Biochemist: The target is the putative transcriptional regulator ycf27 from Micromonosporaceae.

Target sequence: MNENLILIADDDADVRDLLSVSLEAAGFRAVGAKDGHTAARILTVAKPIGMITDVRMPAMNGMELCQLARSTPSVRDMAILMVSGNSHAYDVDAGMISGADGYLAKPLTPKDLVAELQNLISRRHPAA

Starting minibinder: MSKYEMAAEFLRFYIENPEADNILDALKRLVEIFERMLKKGKYEYEVGVKIKKGIKAAKELIEKLEKNQ

Structure prediction before any mutation:
Amino acid sequence: MNENLILIADDDADVRDLLSVSLEAAGFRAVGAKDGHTAARILTVAKPIGMITDVRMPAMNGMELCQLARSTPSVRDMAILMVSGNSHAYDVDAGMISGADGYLAKPLTPKDLVAELQNLISRRHPAA
Amino acid sequence: MSKYEMAAEFLRFYIENPEADNILDALKRLVEIFERMLKKGKYEYEVGVKIKKGIKAAKELIEKLEKNQ
Repeated sequence: MNENLILIADDDADVRDLLSVSLEAAGFRAVGAKDGHTAARILTVAKPIGMITDVRMPAMNGMELCQLARSTPSVRDMAILMVSGNSHAYDVDAGMISGADGYLAKPLTPKDLVAELQNLISRRHPAA
Repeated sequence: MSKYEMAAEFLRFYIENPEADNILDALKRLVEIFERMLKKGKYEYEVGVKIKKGIKAAKELIEKLEKNQ
């Protein structure tokens, strides 16, 4: 796995850019995908240590992308953070069943985003 | 909630935390993103005022940080 690479799967370019600023300021590298199919290709090639995915995306939604990641041996232990603008308890539960490790509601703050992502990565890849 | 409200929260965070790592680069990138978003989008008047005030504050902070290099 690429220890500082984060995949951002969101169909809004402005959102991808905003998230990239905060992640890169915190020392991560960020790569964006505008839809689930592009995200799926990046997963298999770049093997990021974490992914932030929107729930709703064209082609392959965030839940389907989580299921794919968990069924892909090279990235099955990747930290996955789902984000959504209009979520409620059902969407959170469905996301966790699909393989997400955590969930944040939009709008995000840089502090909450980075802290939760670091927490999920630490849980998946604890120090030896 | 809109992406413009998220943008305002991101900018406010860095303005209120000028000691954050890589703050100068983060502020410059946020200003560019926000100026682009204001040109192309539709948003509530009050959100637009908040973002414009934030951009002004960010540019002033950038100038201060560059003088202290």

Structural biologist: Every structure and outcome here is computed, and none is measured.

Biochemist: Would Y14K+N22I+L30T be expected to raise or lower binding?

Structural biologist: The binder's Y14 hydrogen-bonds to the target's S22 and touches P110, N22 hydrogen-bonds to A25's backbone, and L30 rests on V21. Lower it sharply, most likely. No reliable pose emerges, perhaps because neither hydrogen bond is preserved. The starting design remains the baseline.

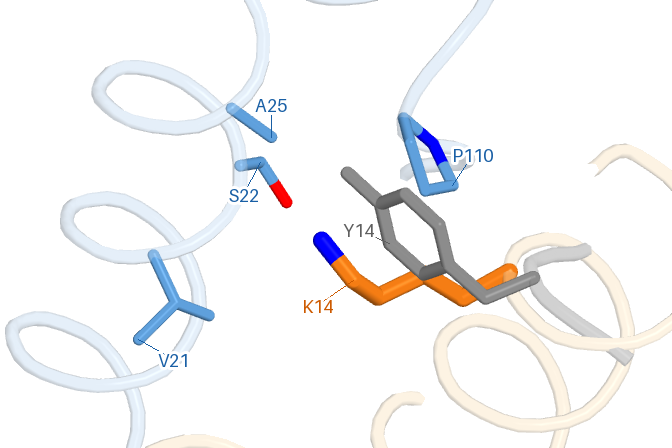
Y14K near the target's S22 and P110, with old side chains gray, new ones orange and target residues blue. These views use one predicted model apiece and draw its polar contacts as dashes; only those that persist from model to model count as bonds in the text.

Biochemist: If M1L+A7S+N22H were built, would it be expected to beat the baseline?

Structural biologist: Besides N22's bond, the binder has M1 on the target's P107 and A7 on L18. Probably not; it would fall far short. L1 has no stable partner, S7 only grazes L18, and H22 touches A25 without the hydrogen bond. The binder's F10 and L30 also lose contacts, suggesting looser seating.

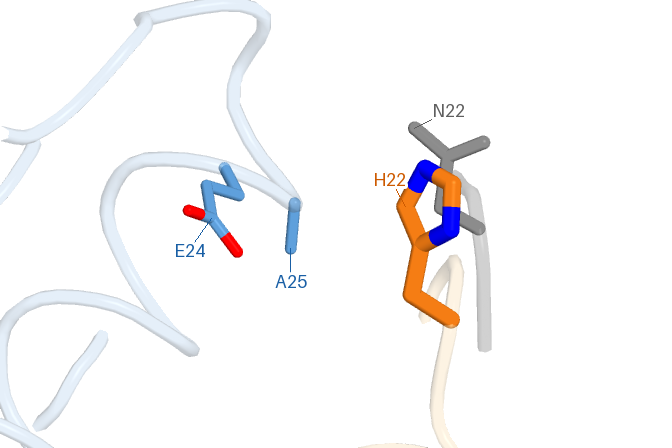
N22H beside the target's E24 and A25.

Biochemist: Judge E9K+R12K: does predicted binding drop?

Structural biologist: The binder's E9 skims the target's L108 and P110, while R12 has no steady contact. No, it climbs, making this the baseline. K9 lies against P107 and T109, and K12 stays uninvolved. Lysine's longer hydrocarbon stem may suit that loop, though the swaps aren't separated.

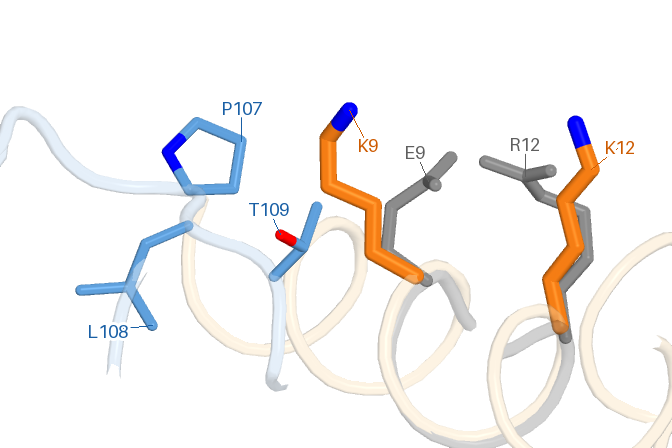
E9K+R12K with the target's P107, L108 and T109.

Biochemist: What does K9E+R29Q+V49E do to binding?

Structural biologist: K9 has those loop contacts, the binder's R29 touches the target's V21 and salt-bridges E24, and V49 is off the interface. It is predicted to weaken binding. E9 only brushes the loop, and Q29 keeps V21 but loses the bridge. Either loss could matter.

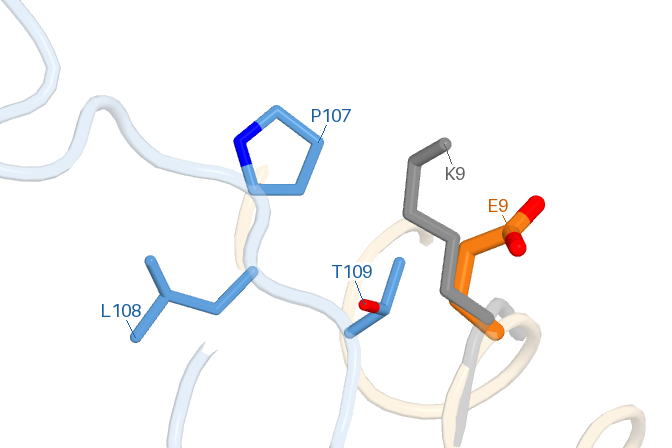
K9E beside the target's P107, L108 and T109.

Biochemist: Should S2T+K3E+M6E raise or lower predicted binding?

Structural biologist: The binder's S2 grazes the target's P107, K3 salt-bridges D12 and D14, and M6 lies along K106, P107 and L108. Lower it greatly, most likely, with no dependable pose. Plausibly E3 repels the aspartates while E6 forces charge into a largely nonpolar spot.

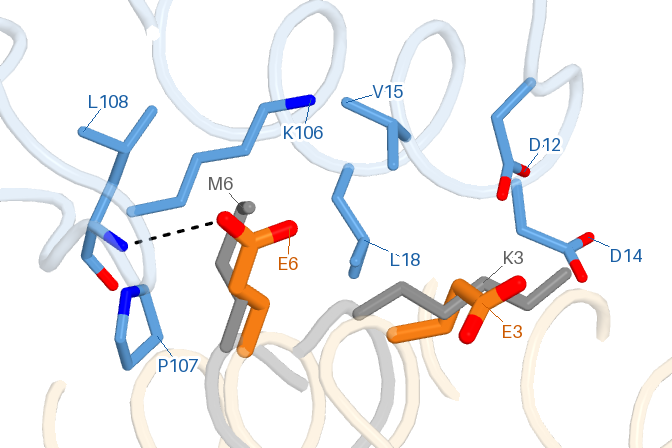
M6E and K3E with the target's D12, D14, P107 and L108.

Biochemist: Would M1P+A8Y+D21P be expected to outdo the baseline?

Structural biologist: The binder's M1 and A8 have no steady contact here, and D21 skims the target's A25. Most likely, yes, so it becomes the baseline. P1 meets P107 and the binder's M6 gains V15, while Y8 remains uninvolved and P21 still skims A25. The prolines may stiffen their loops, but contacts explain little.

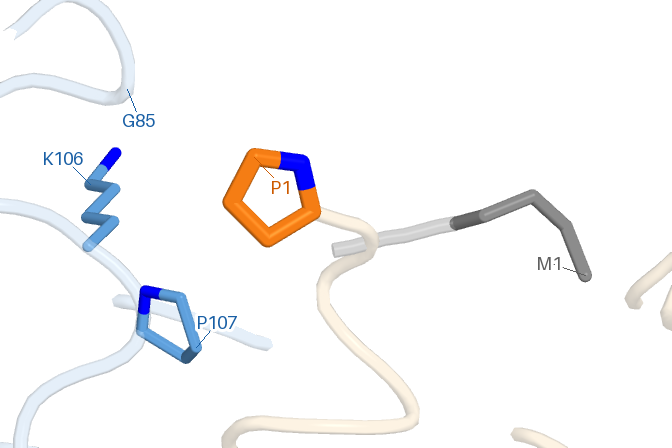
M1P near the target's G85, K106 and P107, with the old binder laid onto the new pose.

Biochemist: Does predicted binding drop with E5M+A26I+L30A?

Structural biologist: The binder's E5 touches the target's P107, A26 brushes V21 and A25, and L30 rests on V21. Yes, it drops. M5 keeps P107 and I26 reaches A25, but A30 loses V21, and the binder's N22 loses its hydrogen bond. Alanine may be too short, or isoleucine may crowd N22.

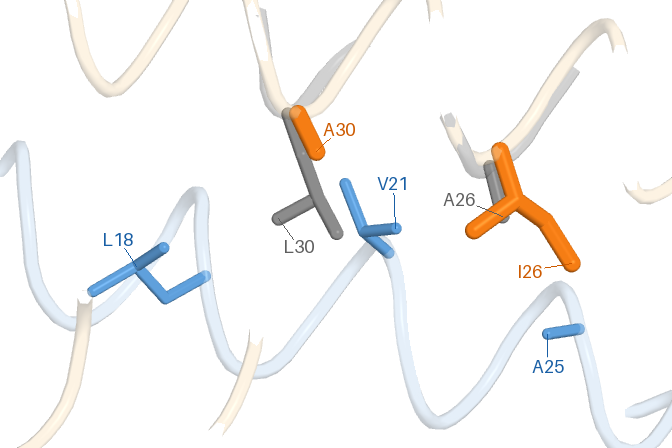
A26I and L30A with the target's L18, V21 and A25.

Biochemist: What is the effect of M6I+F13W+V49E?

Structural biologist: The binder's M6 touches the target's V15, P107 and L108, F13 covers P110 and K111, and V49 touches nothing on the target. Nothing notable; predicted binding holds steady, and the baseline stays. I6 contacts K106 and P107, W13 adds T109, and E49 stays away. Both interface swaps preserve hydrophobic character, which may explain the tolerance.

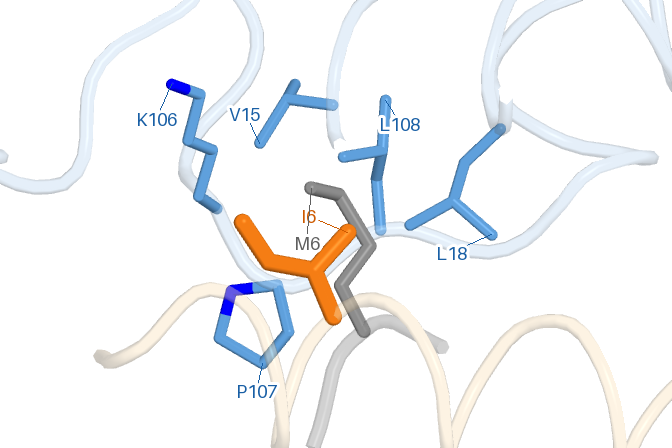
M6I with the target's V15, L18, K106, P107 and L108.

Biochemist: Would K3Q+M6I+F34E be expected to raise or lower binding?

Structural biologist: K3 bridges the target's D12 and D14, M6 sits as before, and the binder's F34 touches L18. Raise it, most likely, giving a new baseline. Q3 gives up the bridges, but I6 nestles among V15, L18, K106, P107 and L108. E34 keeps L18, which the binder's M37 now reaches too. Better nonpolar packing may be responsible, though M6I brought no gain with its earlier companions.

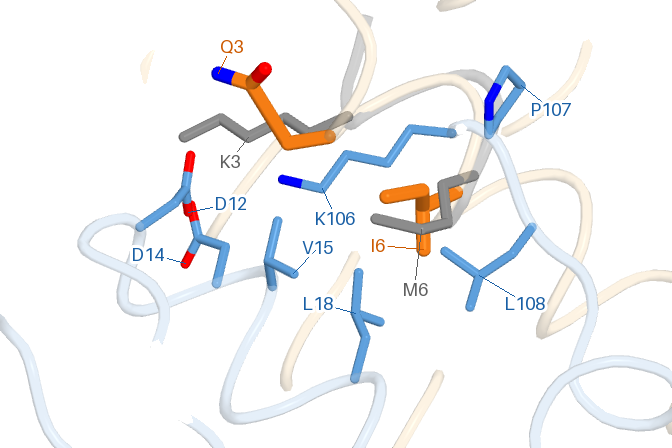
M6I and K3Q with the target's D12, D14, V15, L18 and L108.

Biochemist: If built, would F13K+Y14N be expected to beat the baseline?

Structural biologist: Both binder rings lie on the target's P110, with F13 also on K111 and Y14 bonded to S22. Probably not; it would fall far short, with no convincing pose. Aromatic rings stack well on proline, and these replacements presumably cannot.

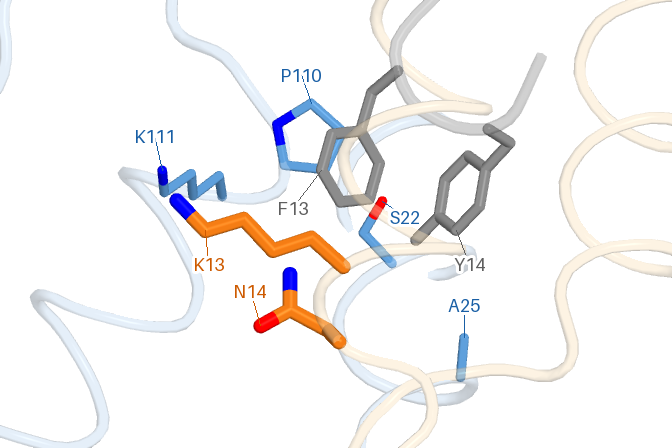
Y14N and F13K near the target's S22, P110 and K111, with the mutant laid onto the earlier design's pose.

Biochemist: Judge K9E+F10M+Y14H: does predicted binding drop?

Structural biologist: K9 and Y14 sit as described, and the binder's F10 spans the target's L18, L19, S22, L108, T109 and P110. Yes, it drops. E9 retains only T109 and M10 only P110, while H14 bonds to S22 but leaves P110. Methionine seems to fill the space less well than a ring, though it isn't the only change.

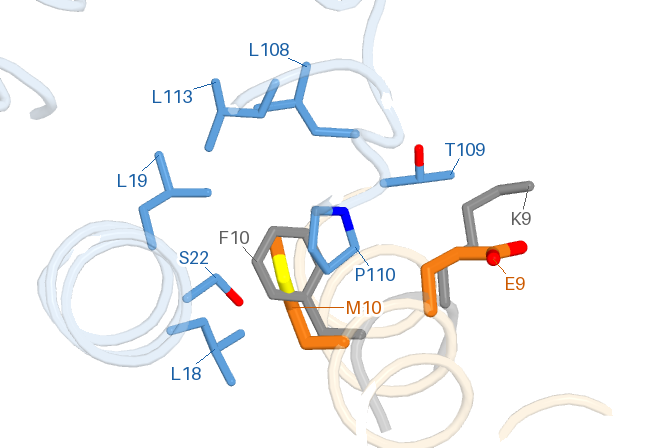
F10M and K9E with the target's L18, L19, L108, T109 and P110.

Biochemist: What does Q3K+F13W+E34N do?

Structural biologist: The binder's Q3 grazes the target's D12, V15 and L18, F13 covers P110 and K111, and E34 touches L18. Predicted binding hardly moves, so the baseline stands. K3 regains its bridges and W13 keeps F13's partners, but N34 only skims L18, and the binder's I6 loses V15 and L108. Gains and losses may cancel.

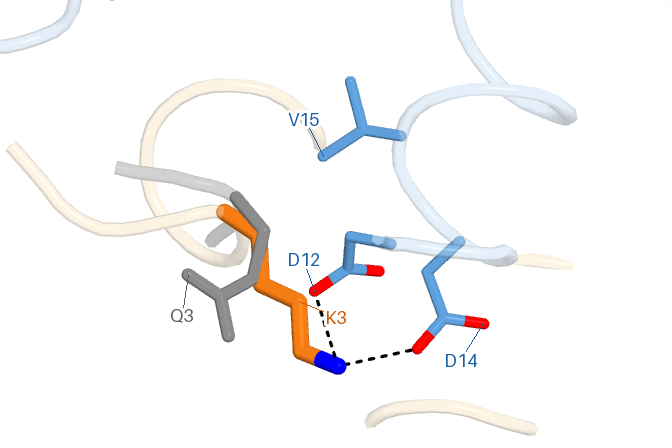
Q3K beside the target's D12, D14 and V15.

Biochemist: Should I6S+F13A+R29L raise or lower predicted binding?

Structural biologist: The binder's I6 sits between the target's V15 and L108, F13 covers P110, and R29 bridges E24. Lower it steeply, most likely. No trustworthy pose appears, presumably because hydrophobic bulk and a charge pair vanish together.

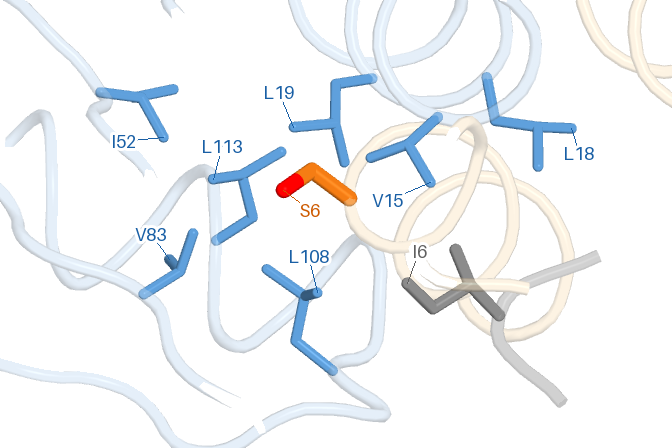
I6S near the target's V15, L18 and L108, with the mutant laid onto the earlier design's pose.

Biochemist: Would K9E+Y14F+E34L be predicted to bind better than the baseline?

Structural biologist: The binder's K9 touches the target's P107 and T109, Y14 bonds to S22, and E34 meets L18. Probably not; it would fall far short. F14 touches S22 and A25 without a hydrogen bond, E9 and L34 make only glancing contact, and the binder's I6 loses V15, L18 and L108. Tyrosine's hydroxyl may help position the helix, but K9E confounds that reading.

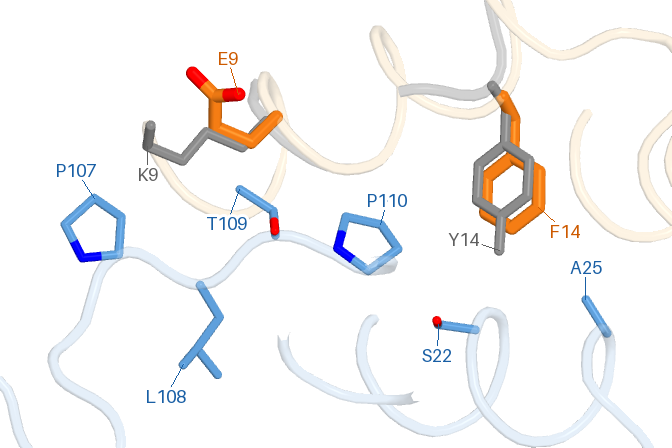
Y14F and K9E with the target's S22, A25, P107 and T109.

Biochemist: Does predicted binding drop with I6W+R36Y+K40Y?

Structural biologist: I6 occupies its nonpolar niche, the binder's R36 bridges the target's D14 and D17, and K40 bridges D14. Yes, heavily. W6 reaches L19, but the binder's A7 and E34 lose L18, and neither tyrosine replaces the bridges. Tryptophan may wedge the surfaces apart while the acidic patch loses its partners.

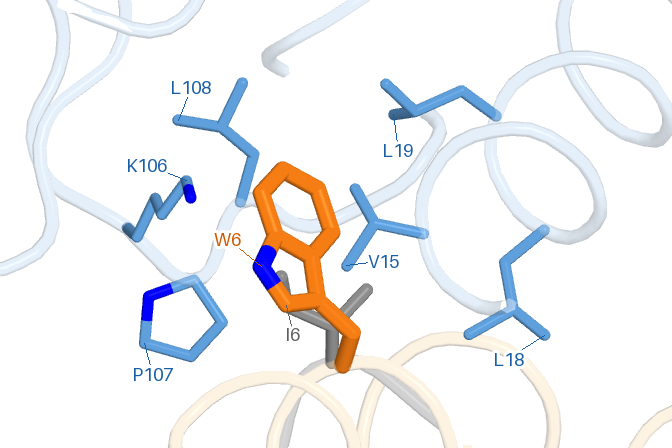
I6W with the target's V15, L18, L19 and L108.

Biochemist: What does F13E+P21L+I33V do to binding?

Structural biologist: The binder's F13 covers the target's P110 and K111, P21 skims A25, and I33 lies on D17 and L18. It is predicted to weaken binding severely, leaving no credible pose. Losing the ring at 13 is a suspect, as with lysine and alanine there, though valine's shorter reach could contribute.

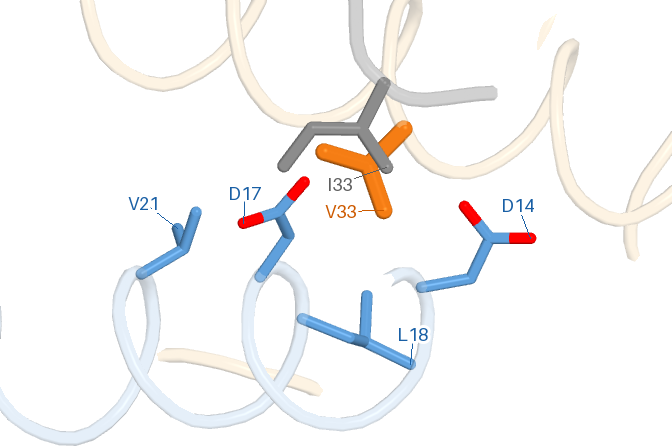
I33V with the target's D14, D17, L18 and V21.

Biochemist: Which design comes out best overall?

Structural biologist: The baseline carrying E9K+R12K, M1P+A8Y+D21P and K3Q+M6I+F34E, which is predicted to bind far better than the start.

Final sequence: PSQYEIAYKFLKFYIENPEAPNILDALKRLVEIEERMLKKGKYEYEVGVKIKKGIKAAKELIEKLEKNQ

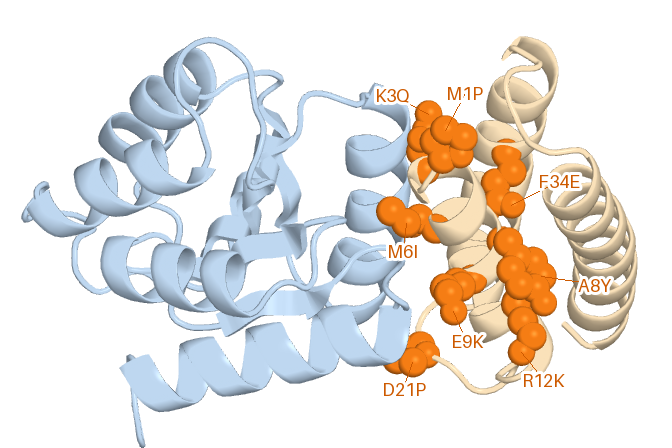
The final complex, with the target pale blue, the binder pale orange and side chains that differ from the start as orange spheres.

Biochemist: So what does this target want from a binder?

Structural biologist: The swaps come in groups, so single-position preferences are inferences. On the binder's first helix, the predictions favor isoleucine or methionine at 6 and phenylalanine at 10, between the target's V15, L18 and L19 and its loop around L108. They favor lysine at 9 beside P107, phenylalanine or tryptophan at 13 over P110, and tyrosine at 14 bonding to S22. Position 3 accepts glutamine or lysine.

They also favor keeping the binder's N22 against the target's A25 backbone, L30 and I33 against V21 and L18, and the positive R29, R36 and K40 facing E24, D17 and D14. They disfavor acids at 3 and 9, polar or oversized side chains at 6, nonaromatic ones at 13, and replacing Y14.